The binder covers a largely hydrophobic surface of a bacterial EthD domain-containing protein, where helices lie alongside β-strands. The strands contribute mostly valine, leucine and isoleucine, while the helices add methionines, alanines and other nonpolar residues, along with a glutamate and a glutamine. All structures and binding outcomes described here are computed predictions, and none comes from an experiment.

Target sequence: MAEDSAANSQIVLNVLYNEPTDPAAFEAYYAQTHLPLVDKIAGLANAVLIKGLPNPDGSKPAFYRIAQLYFDSAEQMAASMGSPEGQAAVADLANFATGGVTVVAGTTT

The starting design, an 82-residue minibinder: SNLSPEEREERGERERKRRERMRRALSLMRMIMALLRAKEGQEMSEEEKLPLLVMKVQLIFVWAFGSPEDRRAVLEAFRRSQ

The predicted pose of the binder on its target:
């Protein structure tokens, strides 16, 4: 297990979205404009898009949405995100992510 | 326009400061990226490369959502990478 994890380790870029000022506007722009830009980024091994669930007490989750971008190596992550397509996708965040984002890079184990 | 003269002046000052910060961040980012590209030509282990590659990606996000705190963190990371 640990040896298989190390052999198959991937880099994950976690984009953690804070609550936007207008969730309906966020969702429309995200689906119609932002995700097509992300699709143009070469070198992603996978992408997982997560919408936060309400806490059991009905309160809002710590993050509104999470996007997890997978790469086979840190070199690939840097090349993909540093490409014109990667930079354009990151620059586009300002157009809809009104609550801001937190970015966490990590490795799978 | 619905803005008072005072509100327009404040908005203009915030925009000038934002543009100035962005120009400084762009200049710093280009300099840091040039240094990182030069280090890419050197032999480095995968473990040594990882923090530099993460920093390159984080610099891209500082550009999009740069705050004074984010810029300080980037500058600190740059100093440590030297």
């Amino acid at each position: 297990m640990a040896e298989d994890s190390a052999a198959n380790s991937q880099i994950v870029l976690n984009v953690l979205y804070n609550e936007p000022t207008d969730p309906a506007a966020f969702e429309a722009y995200y689906a119609q404009t932002h995700l097509p830009l992300v699709d143009k980024i070469a070198g992603l091994a996978n992408a997982v898009l997560i919408k936060g669930l309400p806490n059991p007490d009905g309160s809002k989750p710590a993050f509104y949405r999470i996007a997890q971008l997978y790469f086979d190596s840190a070199e690939q992550m840097a090349a993909s995100m540093g490409s014109p397509e990667g930079q354009a996708a990151v620059a586009d965040l300002a157009n809809f992510a009104t609550g801001g984002v937190t970015v966490v890079a990590g490795t799978t184990t | 326009s619905n803005l008072s003269p005072e509100e327009r002046e404040e908005r203009g000052e915030r925009e000038r400061k934002r543009r100035e910060r962005m120009r400084r961040a762009l200049s710093l980012m280009r300099m840091i990226m040039a240094l990182l590209r030069a280090k890419e030509g050197q032999e480095m282990s995968e473990e040594e490369k990882l923090p530099l590659l993460v920093m390159k990606v984080q610099l891209i996000f500082v550009w999009a959502f740069g705050s004074p705190e984010d810029r300080r963190a980037v500058l600190e990371a740059f100093r440590r990478s030297q």

The binder meets this surface with its second helix. Its Leu53, Ile60 and Ala64 rest on the target's helices, Val54 lies on a strand, Val57 and Phe61 touch both, and Phe65 reaches toward the loop at target Gly100.

Predicted binding by the K49G variant trails that of the starting design. Binder Lys49 only grazes target Glu75, yet with glycine there the complex cannot be modelled reliably. The swap may cost both a favorable charge and some helix stability, since glycine makes a backbone more flexible.

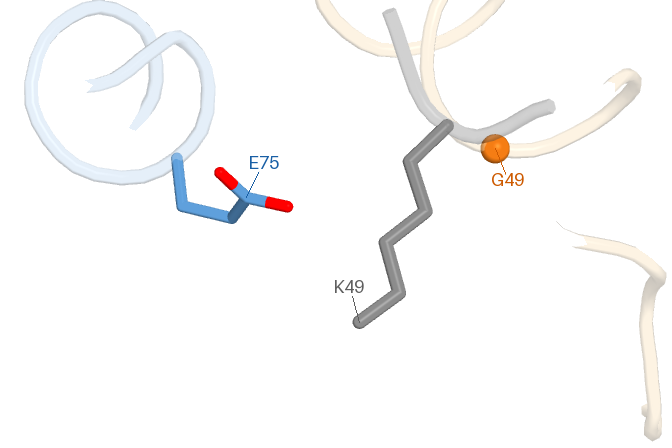
K49G beside target Glu75, with the old side chain in gray, the new one in orange and the target in blue. In every panel, a dashed line is a polar contact in that particular model; a bond that most other predictions lack is treated as absent in the text.

For the I60F variant, the computed affinity declines. Binder Ile60 sits against Met81 and Val90 on the target's helices, and the phenylalanine version finds no dependable placement. A rigid ring may be too bulky for that spot.

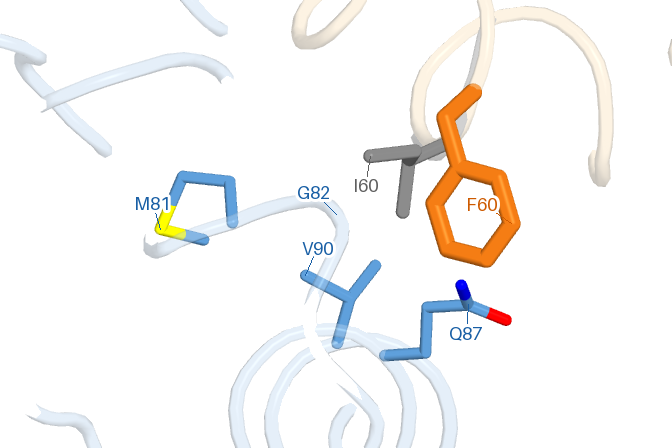
I60F laid onto the earlier design's pose, with target Met81, Gly82, Gln87 and Val90.

Variant F61H is predicted to be affinity-lowering. Binder Phe61 occupies a hydrophobic pocket formed by target Leu13, Val15, Met81, Val90, Leu93 and Val103. Histidine leaves the binding mode uncertain, plausibly because those side chains offer its polar ring no hydrogen-bond partners.

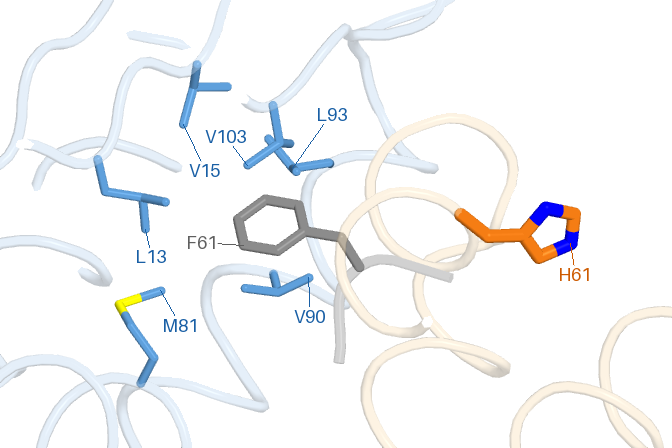
F61H laid onto the earlier design's pose, with target Leu13, Val15, Met81, Val90, Leu93 and Val103.

Once L53A is introduced, the modelled interaction strengthens greatly, and this variant replaces the start as the best design so far. Binder Leu53 lies against target Ala74, Glu75 and Ala78, whereas alanine touches only Ala74. Nearby, binder Lys49 settles onto target Glu75 and binder Leu50 onto target Ala74, while binder Val57 leaves target Ala78. The smaller side chain probably lets this end of the helix seat more snugly.

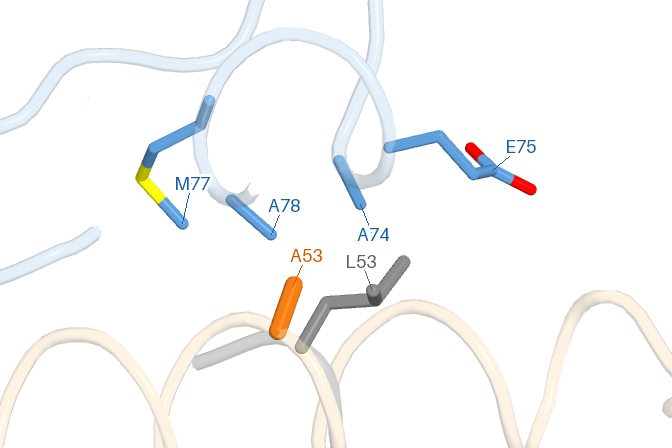
L53A with target Ala74, Glu75, Met77 and Ala78.

Expected binding by the F61I variant falls far behind that of the best design so far. With isoleucine replacing the ring that spans the target's pocket, no credible bound arrangement emerges. Hydrophobicity alone does not appear to be enough here.

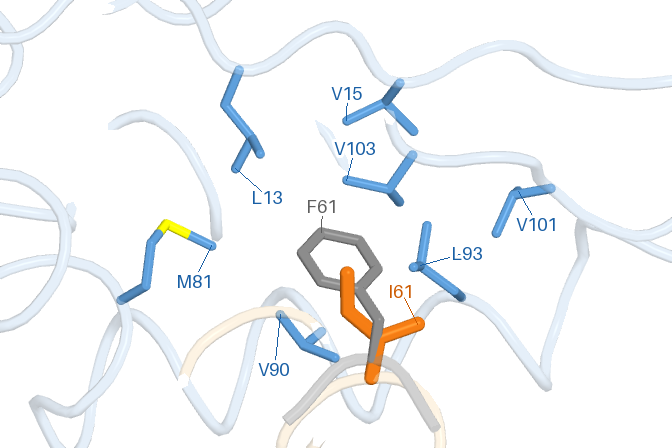
F61I with target Leu13, Val15, Met81, Val90, Leu93, Val101 and Val103.

For the I60V variant, predicted affinity holds about steady, and the swap is not kept. Valine retains target Val90 but trades Met81 for Gln87. Binder Lys56 and Ala64 pick up target Ala78 and Ala91 respectively, while binder Phe65 loses target Val101, so the gains and losses may cancel.

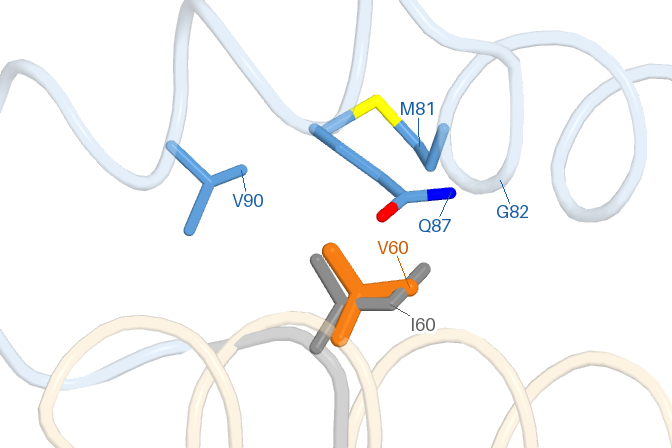
I60V with target Met81, Gly82, Gln87 and Val90.

Variant V57I is computed to lower affinity. Isoleucine touches the same target residues as valine, namely Leu13, Met77 and Met81, so the contacts do not explain the decline. The extra carbon may crowd a space that valine already fills.

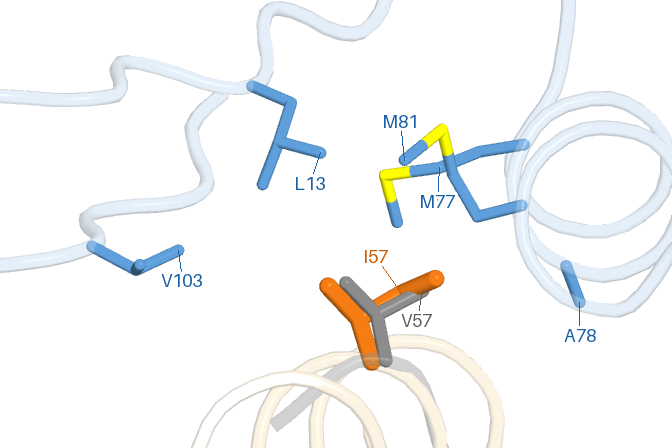
V57I with target Leu13, Met77, Ala78, Met81 and Val103.

With K49N in place, the predicted interaction persists essentially unaltered. In the best design so far, binder Lys49 leans on target Glu75 and forms a salt bridge with it, and asparagine substitutes a hydrogen bond. A neutral polar partner seems to serve about as well, though lysine is retained.

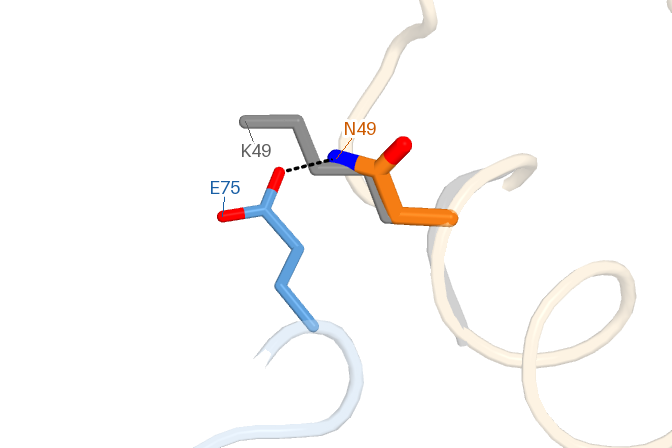
K49N with target Glu75.

Modelled binding by the V57Q variant trails the best design so far by a wide margin. Binder Val57 nestles among target Leu13, Met77 and Met81, and glutamine leaves the binder without a well-defined position. A longer side chain ending in an amide is probably hard to bury in such nonpolar surroundings.

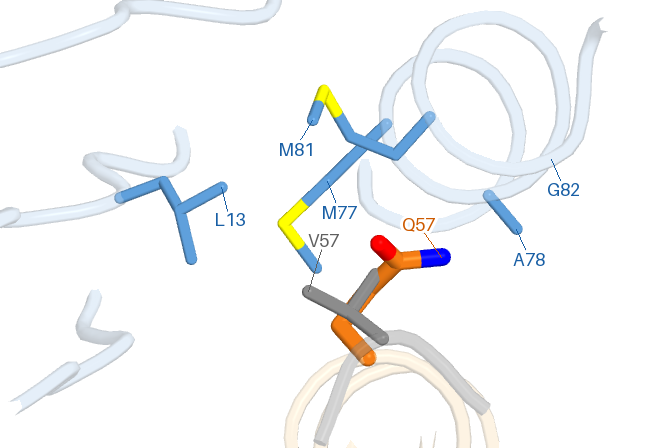
V57Q with target Leu13, Met77, Ala78, Met81 and Gly82.

For the F61Y variant, expected affinity declines sharply. Tyrosine touches target Leu93 and Val101 and hydrogen-bonds to the Val101 backbone, but gives up the rest of the pocket. Binder Ala53, Val57 and Ile60 lose target Ala74, Met77 and Met81 respectively, while binder Leu50, Ala53 and Ile60 gain target Ile11, Ala78 and Gln87. Accommodating the hydroxyl appears to displace the ring and shift the helix, at a cost the hydrogen bond does not repay.

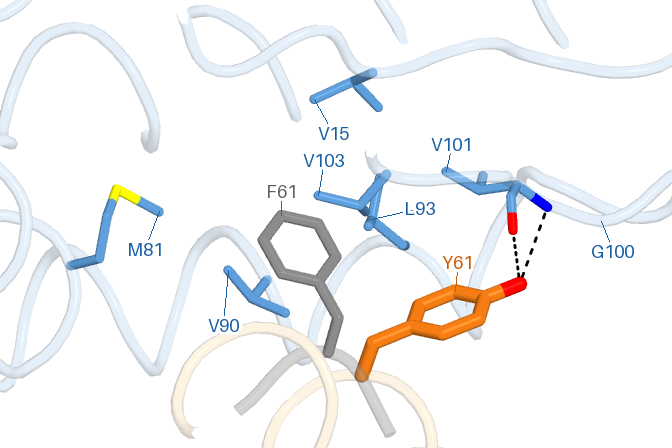
F61Y with target Val15, Met81, Val90, Leu93, Gly100, Val101 and Val103.

Variant S27R is predicted to be affinity-preserving and is not carried forward. Position 27 lies on the binder's first helix, where neither serine nor arginine makes lasting contact with the target, which likely explains the indifference.

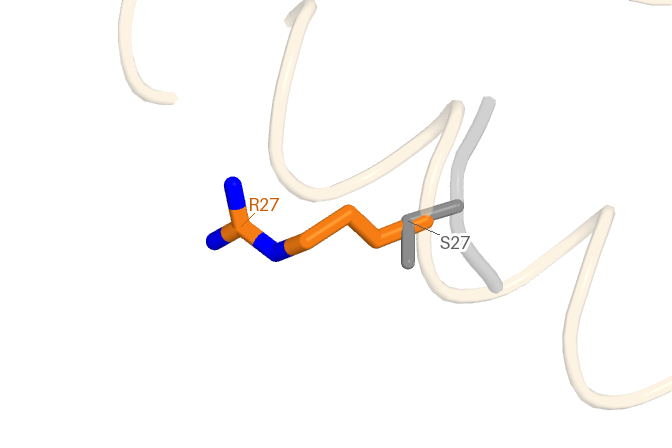
S27R, with no target residue near enough to be drawn.

Once I60M is introduced, the computed interaction strengthens, and the swap joins L53A in the best design so far. Methionine keeps isoleucine's contacts with target Met81 and Val90 and adds Gln87, while binder Phe65 gains target Ala97. A long, flexible chain can apparently follow this helical surface in a way that the branched residues and the phenylalanine ring cannot.

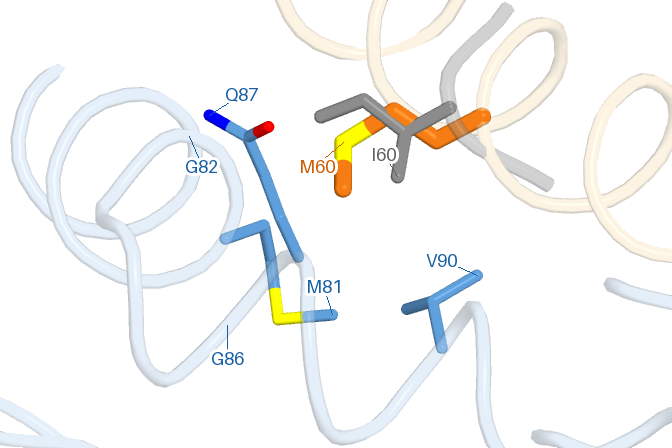
I60M with target Met81, Gly82, Gly86, Gln87 and Val90.

Predicted binding by the A64L variant falls far short of the best design so far. Binder Ala64 rests on target Val90. Leucine also reaches target Gln87 and Ala91, but binder Phe65 loses target Ala97. The added bulk may prop this end of the helix away from the surface despite the new contacts.

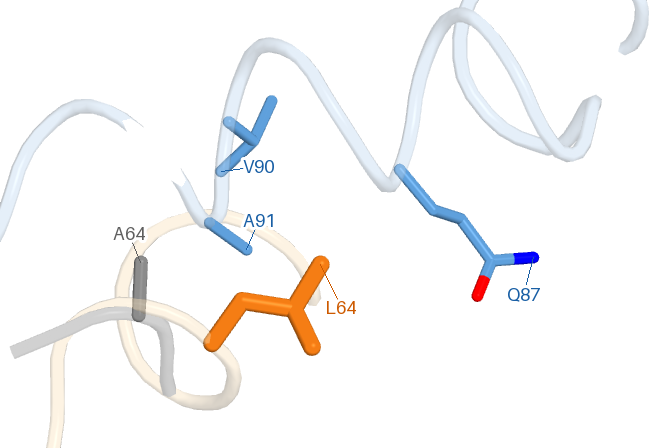
A64L with target Gln87, Val90 and Ala91.

For the F65I variant, modelled affinity drops steeply. Binder Phe65 spreads across target Leu93, Ala94, Ala97, Gly100 and Val101, of which isoleucine keeps only Leu93. A broad, flat ring seems better able to cover this patch of mostly small residues.

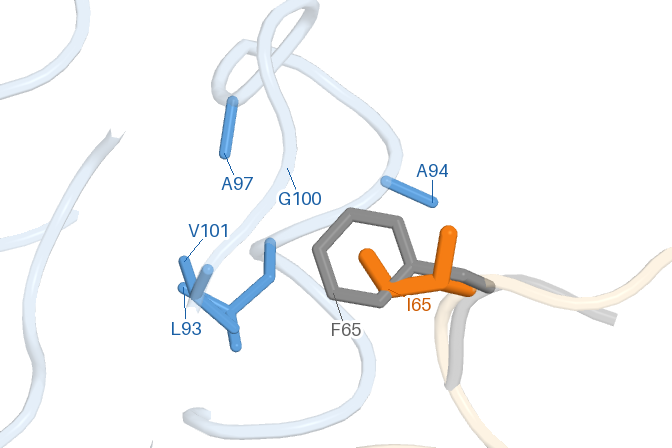
F65I with target Leu93, Ala94, Ala97, Gly100 and Val101.

Variant A64G is expected to be strongly affinity-lowering. Glycine gives up alanine's hold on target Val90 and merely brushes Ala91 and Ala94, although binder Met60 gains target Gly82. Removing the methyl group probably leaves a gap and may also loosen the binder's helix.

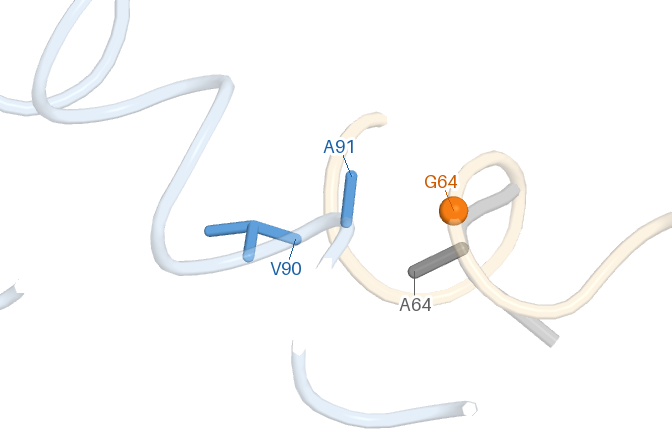
A64G with target Val90 and Ala91.

After the F61V swap, the predicted interaction stays about as strong, and phenylalanine is retained. Valine keeps target Val90, Leu93 and Val103 and adds Val101, but loses Leu13, Val15 and Met81. Binder Gln58 now lies against target Val103 and hydrogen-bonds to its backbone, and binder Leu50 reaches target Ile11, while binder Ala53 and Val57 lose target Ala74 and Met77 respectively. The new strand contacts may compensate for the missing ring. Why valine is tolerated when isoleucine is not remains unclear, particularly as only valine is tested alongside binder Met60.

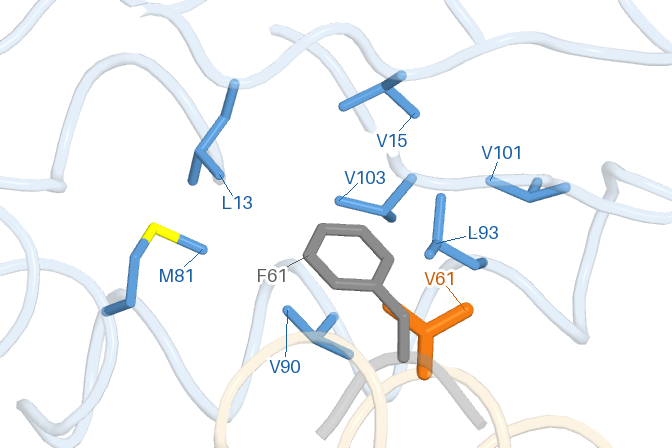
F61V with target Leu13, Val15, Met81, Val90, Leu93, Val101 and Val103.

Computed binding by the G66I variant surpasses that of the best design so far, and the swap is kept. Position 66 lies in the loop just after the binder's second helix, and neither residue touches the target consistently, so contacts do not account for the gain. Isoleucine might restrict the loop and steady the neighboring Phe65.

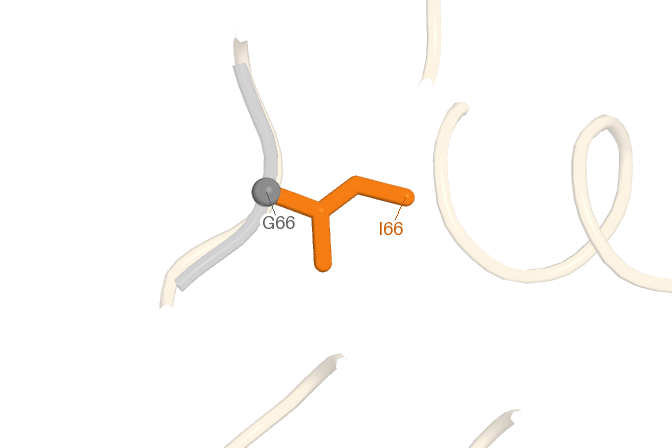
G66I, with no target residue near enough to be drawn.

The best design overall is L53A/I60M/G66I, which has a confidently modelled interface and is predicted to bind far better than the start.

Its sequence: SNLSPEEREERGERERKRRERMRRALSLMRMIMALLRAKEGQEMSEEEKLPLAVMKVQLMFVWAFISPEDRRAVLEAFRRSQ

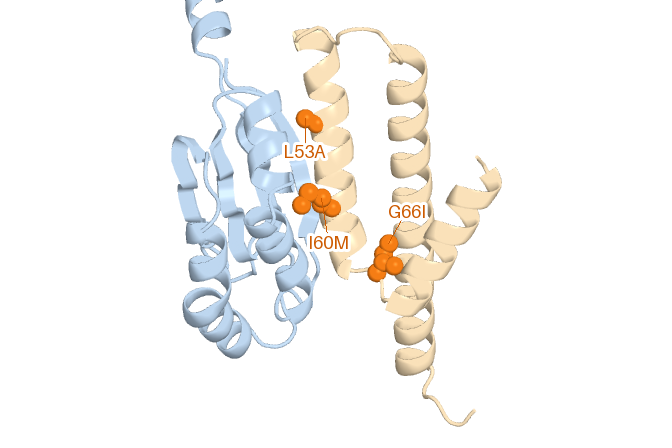
The whole final complex, with the target in pale blue, the binder in pale orange and the side chains that differ from the start as orange spheres.

For this target, the predictions favor a helix with a closely fitted hydrophobic face, carried by binder positions 57, 60, 61 and 65. Position 57 prefers valine against target Leu13, Met77 and Met81, and position 60 prefers a flexible methionine across target Met81, Gln87 and Val90. Phenylalanine suits both the pocket at position 61, where valine is the only tested alternative to keep pace, and the patch at position 65. Binder positions 53 and 64, facing the target's helices, do best with alanine. At the edges, lysine or asparagine at binder position 49 pairs with target Glu75, and isoleucine is favored over glycine at position 66.

The same predictions argue against extra bulk at binder positions 53, 57 and 64, phenylalanine at 60, isoleucine at 61 or 65, and glycine within the helix at 49 or 64. They also disfavor polar groups at 57 and 61, where the target's lining is nonpolar.